Researcher: How does a small protein grip a surface that mixes aromatic rings, charges and polar groups? The target is a Nudix hydrolase domain-containing protein from the Patescibacteria group, and the binder has 72 residues.

Target: MNQVVVGIISRETRRGIEYLLLSSKRDFGKFTGFYYPPGGHLENGENEENALVREIKEELRIKVKPINKVAETSSDIKGQLTHWWMCQADTSKIKIQTDEIKNLRWFTREEIIKSKNIWPATKNIFQKYIFDKS

Starting binder: MRRLTEAELNDPAAVLALYESLPPAVRAEYARRIGLAQANGKRPKPGAGDGDEEDEELLARLKDVIREEQAR

Modeller: It has to cover greasy patches while replacing the water it strips from polar ones. All structures and outcomes here are computed, not measured. Each step changes the parent, meaning the best binder so far.

Researcher: Take D50E+E53A. Binder Asp50 hydrogen-bonds to target Thr73, Gln80 and Thr82 and pairs with Lys78; binder Glu53 rests on target Pro120. Is the variant predicted to bind more tightly?

Modeller: No, far less tightly in the prediction, with no reliable placement. Glutamate may overshoot that polar network, though losing Glu53 could also matter.

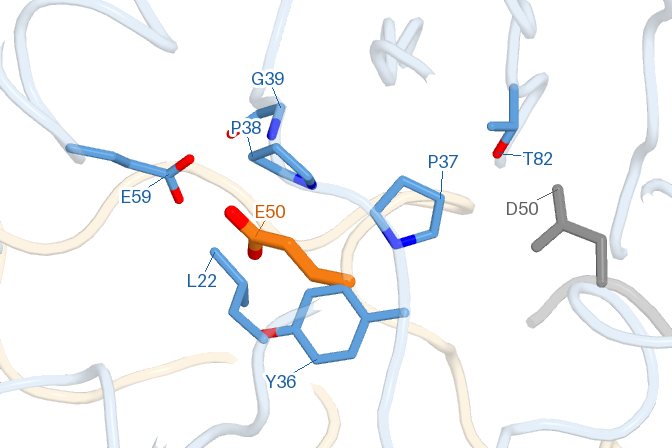
D50E overlaid on the parent's pose, with the old side chain gray, the new one orange, and target residues, including Tyr36 and Thr82, blue. Throughout, dashed lines are the polar contacts of just the one model drawn; a bond that most other predictions lack is treated as absent in the text.

Researcher: P46F+G49S+D50N also alters binder Pro46, against target Val4 and Gly40, and binder Gly49, whose backbone bonds to target Lys78. What happens to predicted binding?

Modeller: It likely drops sharply, and no dependable pose emerges. Asparagine cannot form the salt bridge, and the other changes may distort the loop.

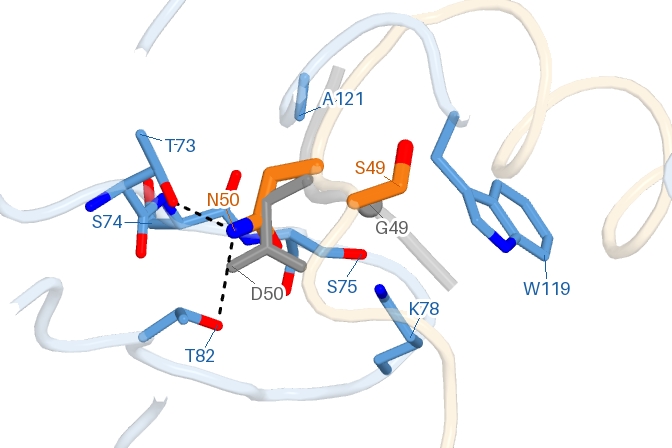
D50N and G49S near target Ser75, Lys78 and Thr82.

Researcher: Is E20K+K45Y+A71R an upgrade? Only Lys45 has a steady partner, a salt bridge to target Glu55.

Modeller: Yes, a predicted upgrade, and the new parent. Lys20 pairs with target Asp76, Tyr45 grazes target Arg26 and Phe28, and Arg71 stays unengaged. The binder shifts, bringing its Pro46 onto target Phe28, Tyr36 and Trp119. That aromatic packing and the new charge pair may both help.

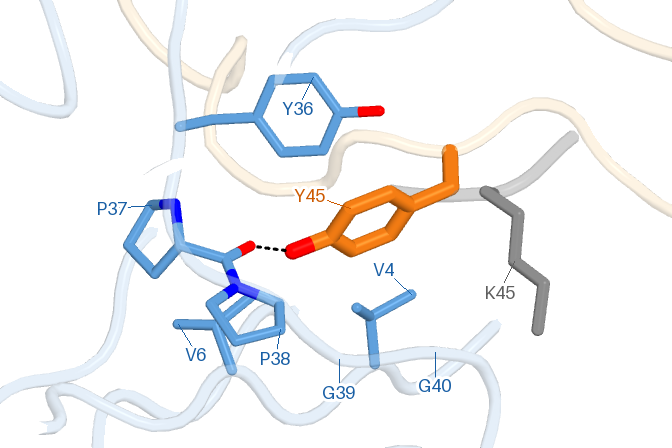
K45Y near target Val4, Val6 and Tyr36.

Researcher: Y19K+P46S+E57Q replaces that proline, along with Tyr19, which grazes target Ile77, and Glu57, against target Phe31. Is the modelled binding tighter?

Modeller: No, it is predicted to be much weaker. Lys19, Ser46 and Gln57 all gain hydrogen bonds, but serine keeps only target Phe28 of the three rings, and the bridge to target Asp76 goes. Polar bonds seem poor compensation.

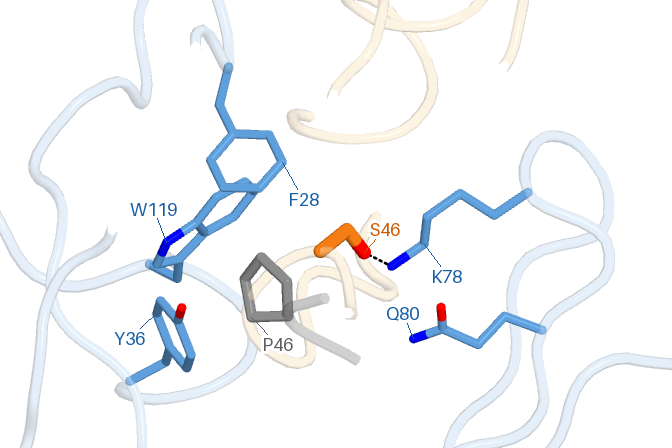
P46S near target Phe28, Tyr36 and Trp119.

Researcher: What does R43P+Y45F+E54D do? Arg43 and Tyr45 touch only lightly; Glu54 lies against target Phe31, Trp119 and Pro120 and bonds to the Ala121 backbone.

Modeller: Predicted binding likely stays put, so the parent stays. Pro43 meets target Asn2, Phe45 meets target Tyr36, and Asp54 keeps the backbone bond. The tyrosine hydroxyl looks dispensable here.

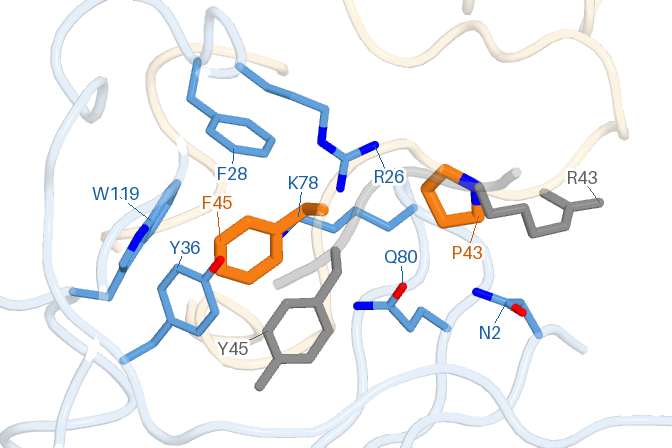
Y45F and R43P near target Asn2, Phe28 and Tyr36.

Researcher: Is G51F+E53R an upgrade? Gly51 brushes target Ala121, and Glu53 sits on target Pro120.

Modeller: No, a steep predicted downgrade, without a credible pose. A ring may not fit where glycine sits, and the charge reversal could contribute.

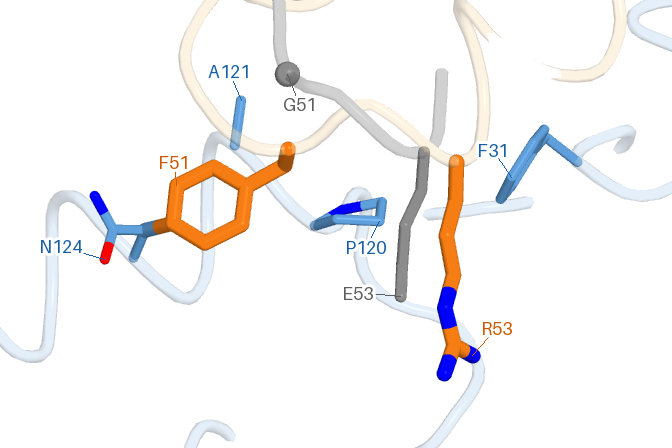
E53R and G51F near target Phe31, Pro120 and Ala121.

Researcher: L36K+G51D+L58A changes that glycine and two leucines: Leu36 contacts target Lys78, and Leu58 covers target Ile77 and Lys78. Is it expected to hold more tightly?

Modeller: No, far less tightly as modelled, and its position is unresolved. Alanine probably uncovers the greasy patch, while Lys36 would face a like charge.

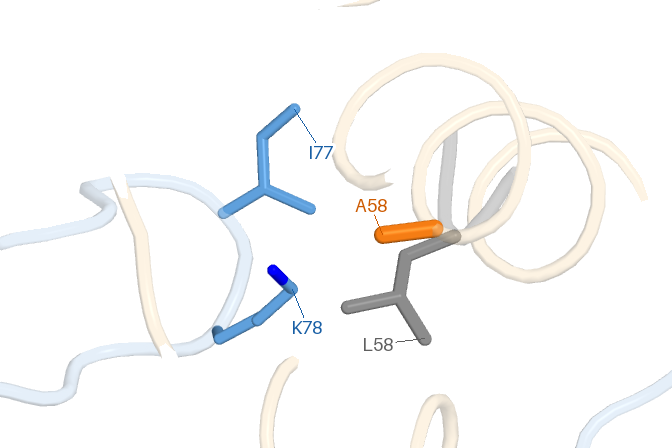
L58A beside target Ile77 and Lys78.

Researcher: What happens with A37L+E54D? Ala37 skims target Arg26, and Glu54 still bonds to the target's Ala121 backbone.

Modeller: Computed binding likely goes up, making this the parent. Asp54 keeps that bond, and Leu37 has no steady partner. Elsewhere, binder Arg43 bonds to the target's Lys78 backbone and binder Glu56 pairs with target Lys30. The changed residues' own contacts don't explain the gain.

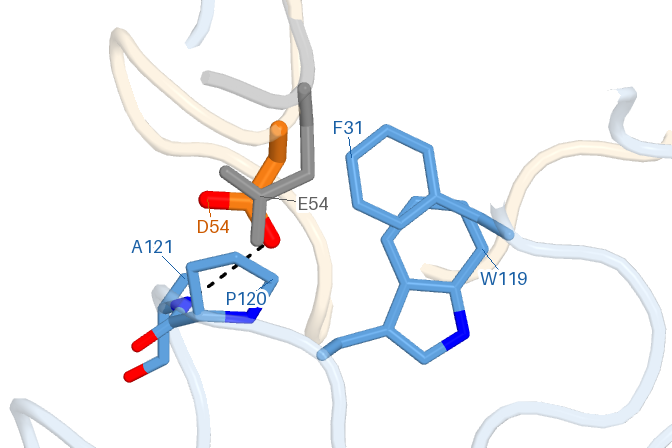
E54D near target Trp119, Pro120 and Ala121.

Researcher: Is L16V+D50Q+E57L an upgrade? Leu16 lies on target Asp76 and Ile77, Asp50 holds its polar network, and Glu57 meets target Gly29.

Modeller: No, a large predicted downgrade. The pose moves, Val16 scarcely makes contact, and Leu57 reaches target Phe31, Trp119 and Pro120. Gln50 still hydrogen-bonds but loses target Lys78, suggesting that a short acid suits this spot.

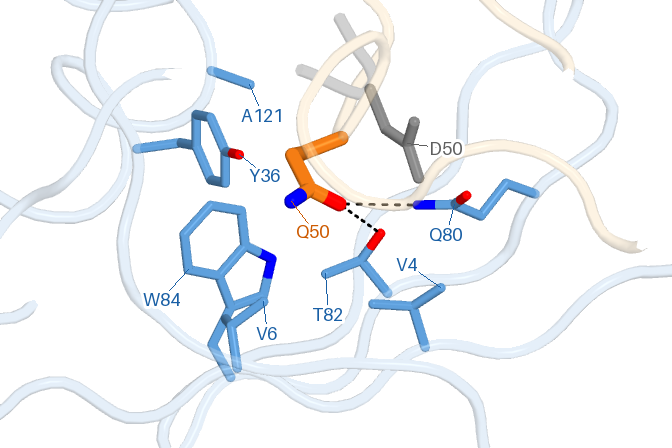
D50Q near target Gln80, Thr82 and Trp84.

Researcher: With P46I+L62I, the proline is on the three target rings and Leu62 on target Ile77. Is predicted binding tighter?

Modeller: No, it is expected to be far weaker. Ile46 trades the rings for a backbone bond to target Gln80, and Ile62 retains only glancing contact. Proline's shape probably matters beyond its greasiness.

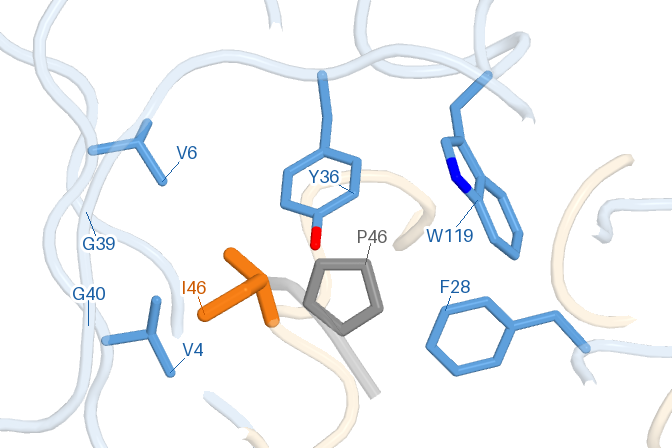
P46I near target Phe28, Tyr36 and Trp119.

Researcher: What about K20E+Y45K+D54E? Lys20 pairs with target Asp76, Tyr45 now lies against target Phe28, Lys78 and Trp119, and Asp54 bonds to target Ala121.

Modeller: Modelled binding likely falls a long way. Glu20 loses its partner, Glu54 pairs with target Lys78, and Lys45 bridges to target Glu55 and Glu59. Binder Pro46 leaves target Phe28 and Tyr36, so the new salt bridges apparently cannot replace aromatic packing.

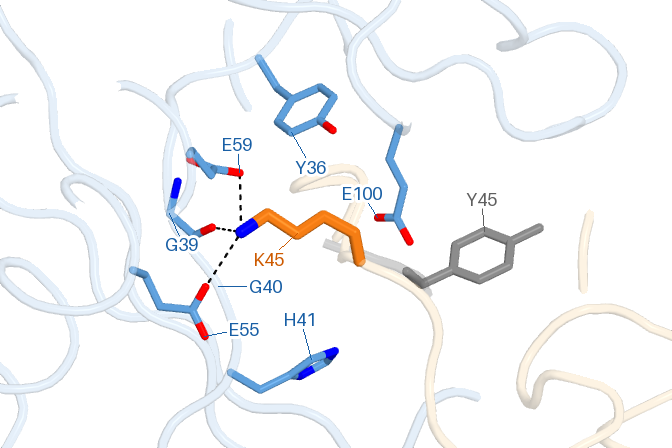
Y45K near target Glu55 and Glu59, with the parent overlaid on the new pose.

Researcher: Is Q38D+D54E+K63R an upgrade? Gln38 hydrogen-bonds to target Arg26, Asp54 sits by target Trp119, Pro120 and Ala121, and Lys63 has no steady contact.

Modeller: Yes, a predicted upgrade, which becomes the parent. Asp38 forms a salt bridge with target Arg26, Glu54 adds target Phe31, and Arg63 stays free. The charge pair plausibly helps, but nothing isolates it.

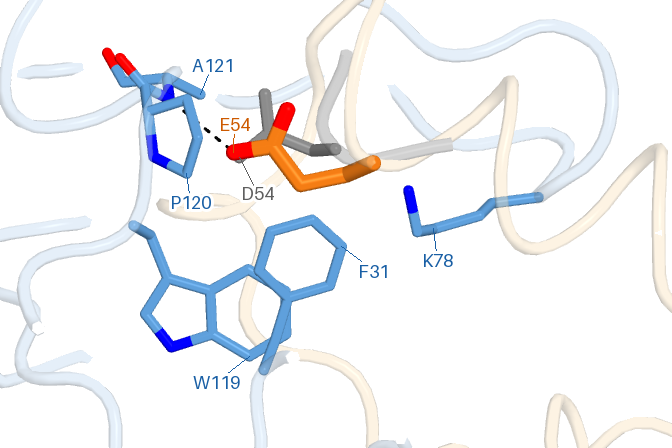
D54E near target Phe31, Trp119 and Ala121.

Researcher: Is G47Y+A48W+G49W predicted to bind more tightly? Gly47's backbone bonds to target Thr82. Ala48 nestles against target Val6, Tyr36 and Trp84 and bonds to Thr122. Gly49 brushes target Lys78, Trp119 and Ala121.

Modeller: No, much less tightly in the prediction. All three rings find packing, but Trp48 leaves alanine's niche, and the backbone bonds to target Thr82 and Thr122 vanish, as does the bridge to target Arg26. Bulk probably forces the loop to rearrange.

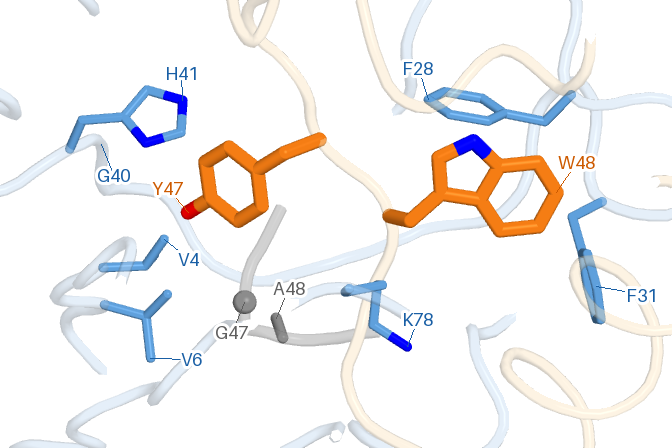
A48W and G47Y near target Val4, Phe28 and Phe31, with the parent overlaid on the new pose.

Researcher: What happens with Y19Q+L36V+R43Y? Tyr19 skims target Ile77, Leu36 covers target Ile77 and Lys78, and Arg43 contacts target Asn2, His41 and Lys78.

Modeller: Predicted binding likely goes down. Gln19 bonds to the target's Ile77 backbone, but Val36 keeps only target Lys78, and Tyr43 holds nothing steadily. Those losses may outweigh the new bond.

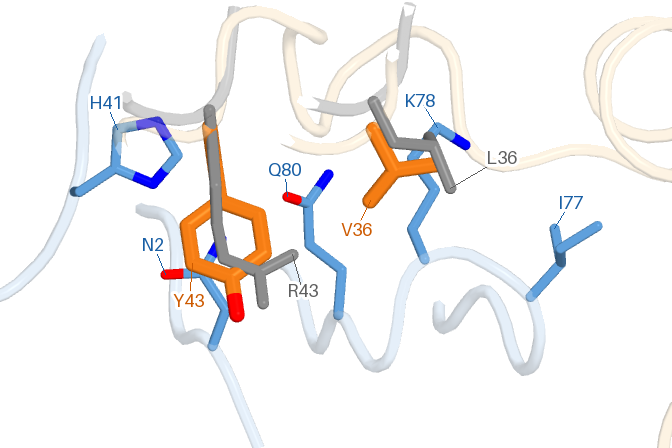
R43Y and L36V near target His41, Ile77 and Lys78.

Researcher: Is Y45D+G49E an upgrade? Tyr45 rests on target Phe28, Lys78 and Trp119, while Gly49 makes only light contact.

Modeller: No, a major predicted downgrade. Glu49 bonds to target Thr122, but Asp45 merely grazes target His41 and Glu100. Losing the ring is a likely cost.

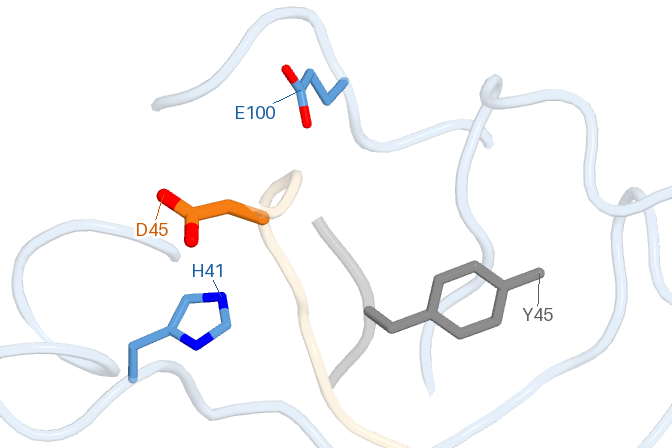
Y45D near target His41 and Glu100, with the parent overlaid on the new pose.

Researcher: Is E53D+D55P expected to tighten binding? Glu53 meets target Pro120; Asp55 bonds to target Ser75, touches Ile77 and pairs with Lys78.

Modeller: No, predicted binding is far weaker, with no trustworthy pose. Proline cannot make those polar contacts and may disturb the helix, while Asp53 has less reach.

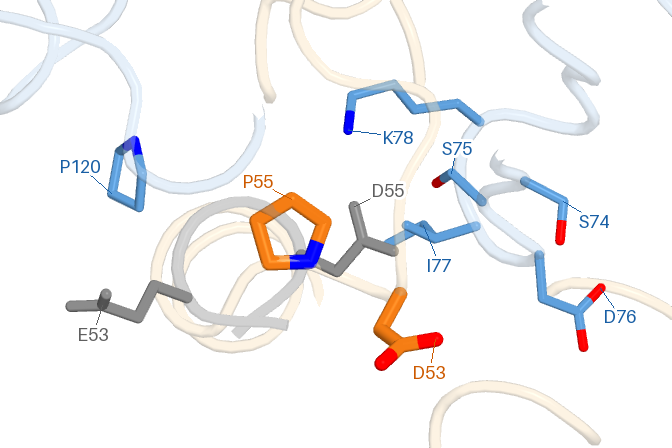
D55P and E53D overlaid on the parent's pose near target Ser75, Lys78 and Pro120.

Researcher: What does Y45W+A48F+R61Q do? Tyr45 is on the aromatic patch, Ala48 is in its niche, and Arg61 bonds to the target's Phe28 backbone.

Modeller: Computed binding likely declines. Trp45 contacts only target Tyr36, Phe48 meets target Tyr36 and Trp119 but loses the Thr122 bonds, and Gln61 lets go. The larger rings seem to fit less well.

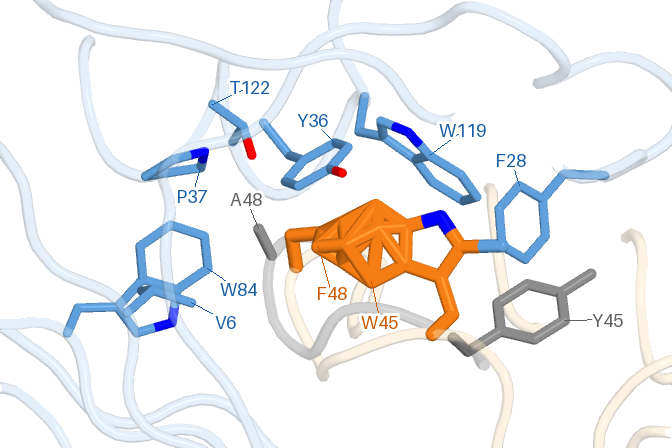
Y45W and A48F near target Tyr36, Trp119 and Thr122.

Researcher: Is G51Y+E54R an upgrade? Gly51 brushes target Ala121, and Glu54 bonds to that residue's backbone.

Modeller: No, a severe predicted downgrade, with no settled pose. Arginine cannot accept hydrogen bonds as either acid does, and tyrosine may crowd the loop.

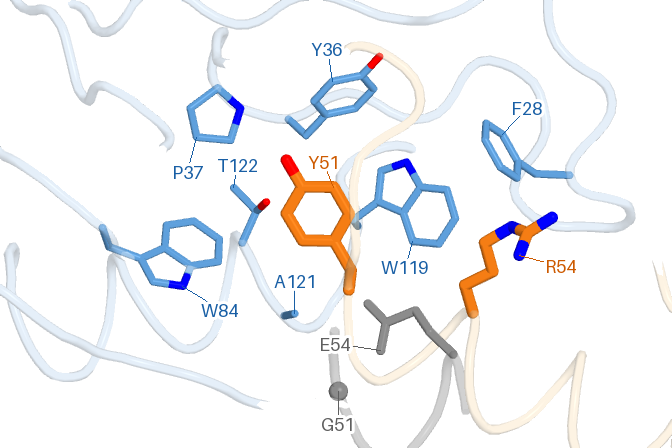
E54R and G51Y near target Trp119, Ala121 and Thr122.

Researcher: Which design is best overall?

Modeller: The one carrying E20K+A37L+Q38D+K45Y+K63R+A71R, with position 54 back at glutamate. It is predicted to bind far better than the start, with a confidently modelled interface.

Its sequence: MRRLTEAELNDPAAVLALYKSLPPAVRAEYARRIGLLDANGKRPYPGAGDGDEEDEELLARLRDVIREEQRR

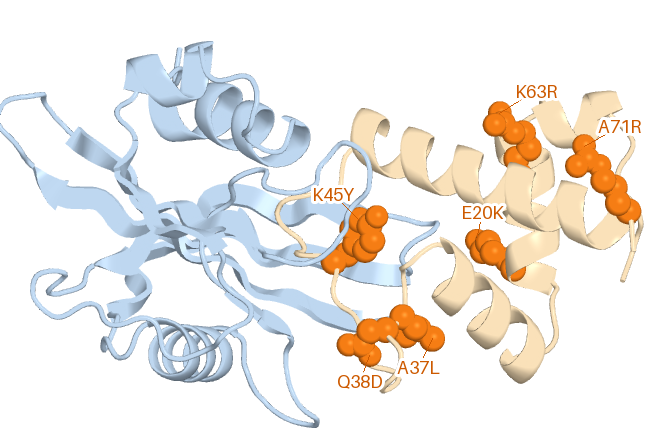
The final complex, with the target pale blue, the binder pale orange, and side chains that differ from the start as orange spheres.

Researcher: What does this target want from a binder?

Modeller: Changes came in groups, so individual roles are inferences. The predictions favor tyrosine or perhaps phenylalanine at binder position 45, followed by Pro46, against the target's Phe28, Tyr36 and Trp119. They favor small residues at binder positions 47 to 49 and 51, with Ala48 tucked against target Val6, Tyr36 and Trp84.

Around target Ile77 and Lys78, they favor binder Leu16, Leu36 and Leu58 for packing, with Asp50 and Asp55 answering the charge. Binder Glu53 and either acid at 54 suit target Pro120 and Ala121, while binder Lys20 and Asp38 pair with target Asp76 and Arg26.

They disfavor bulk in the small loop positions, replacing binder Asp50 even with a close relative, and trading aromatic packing for extra polar bonds.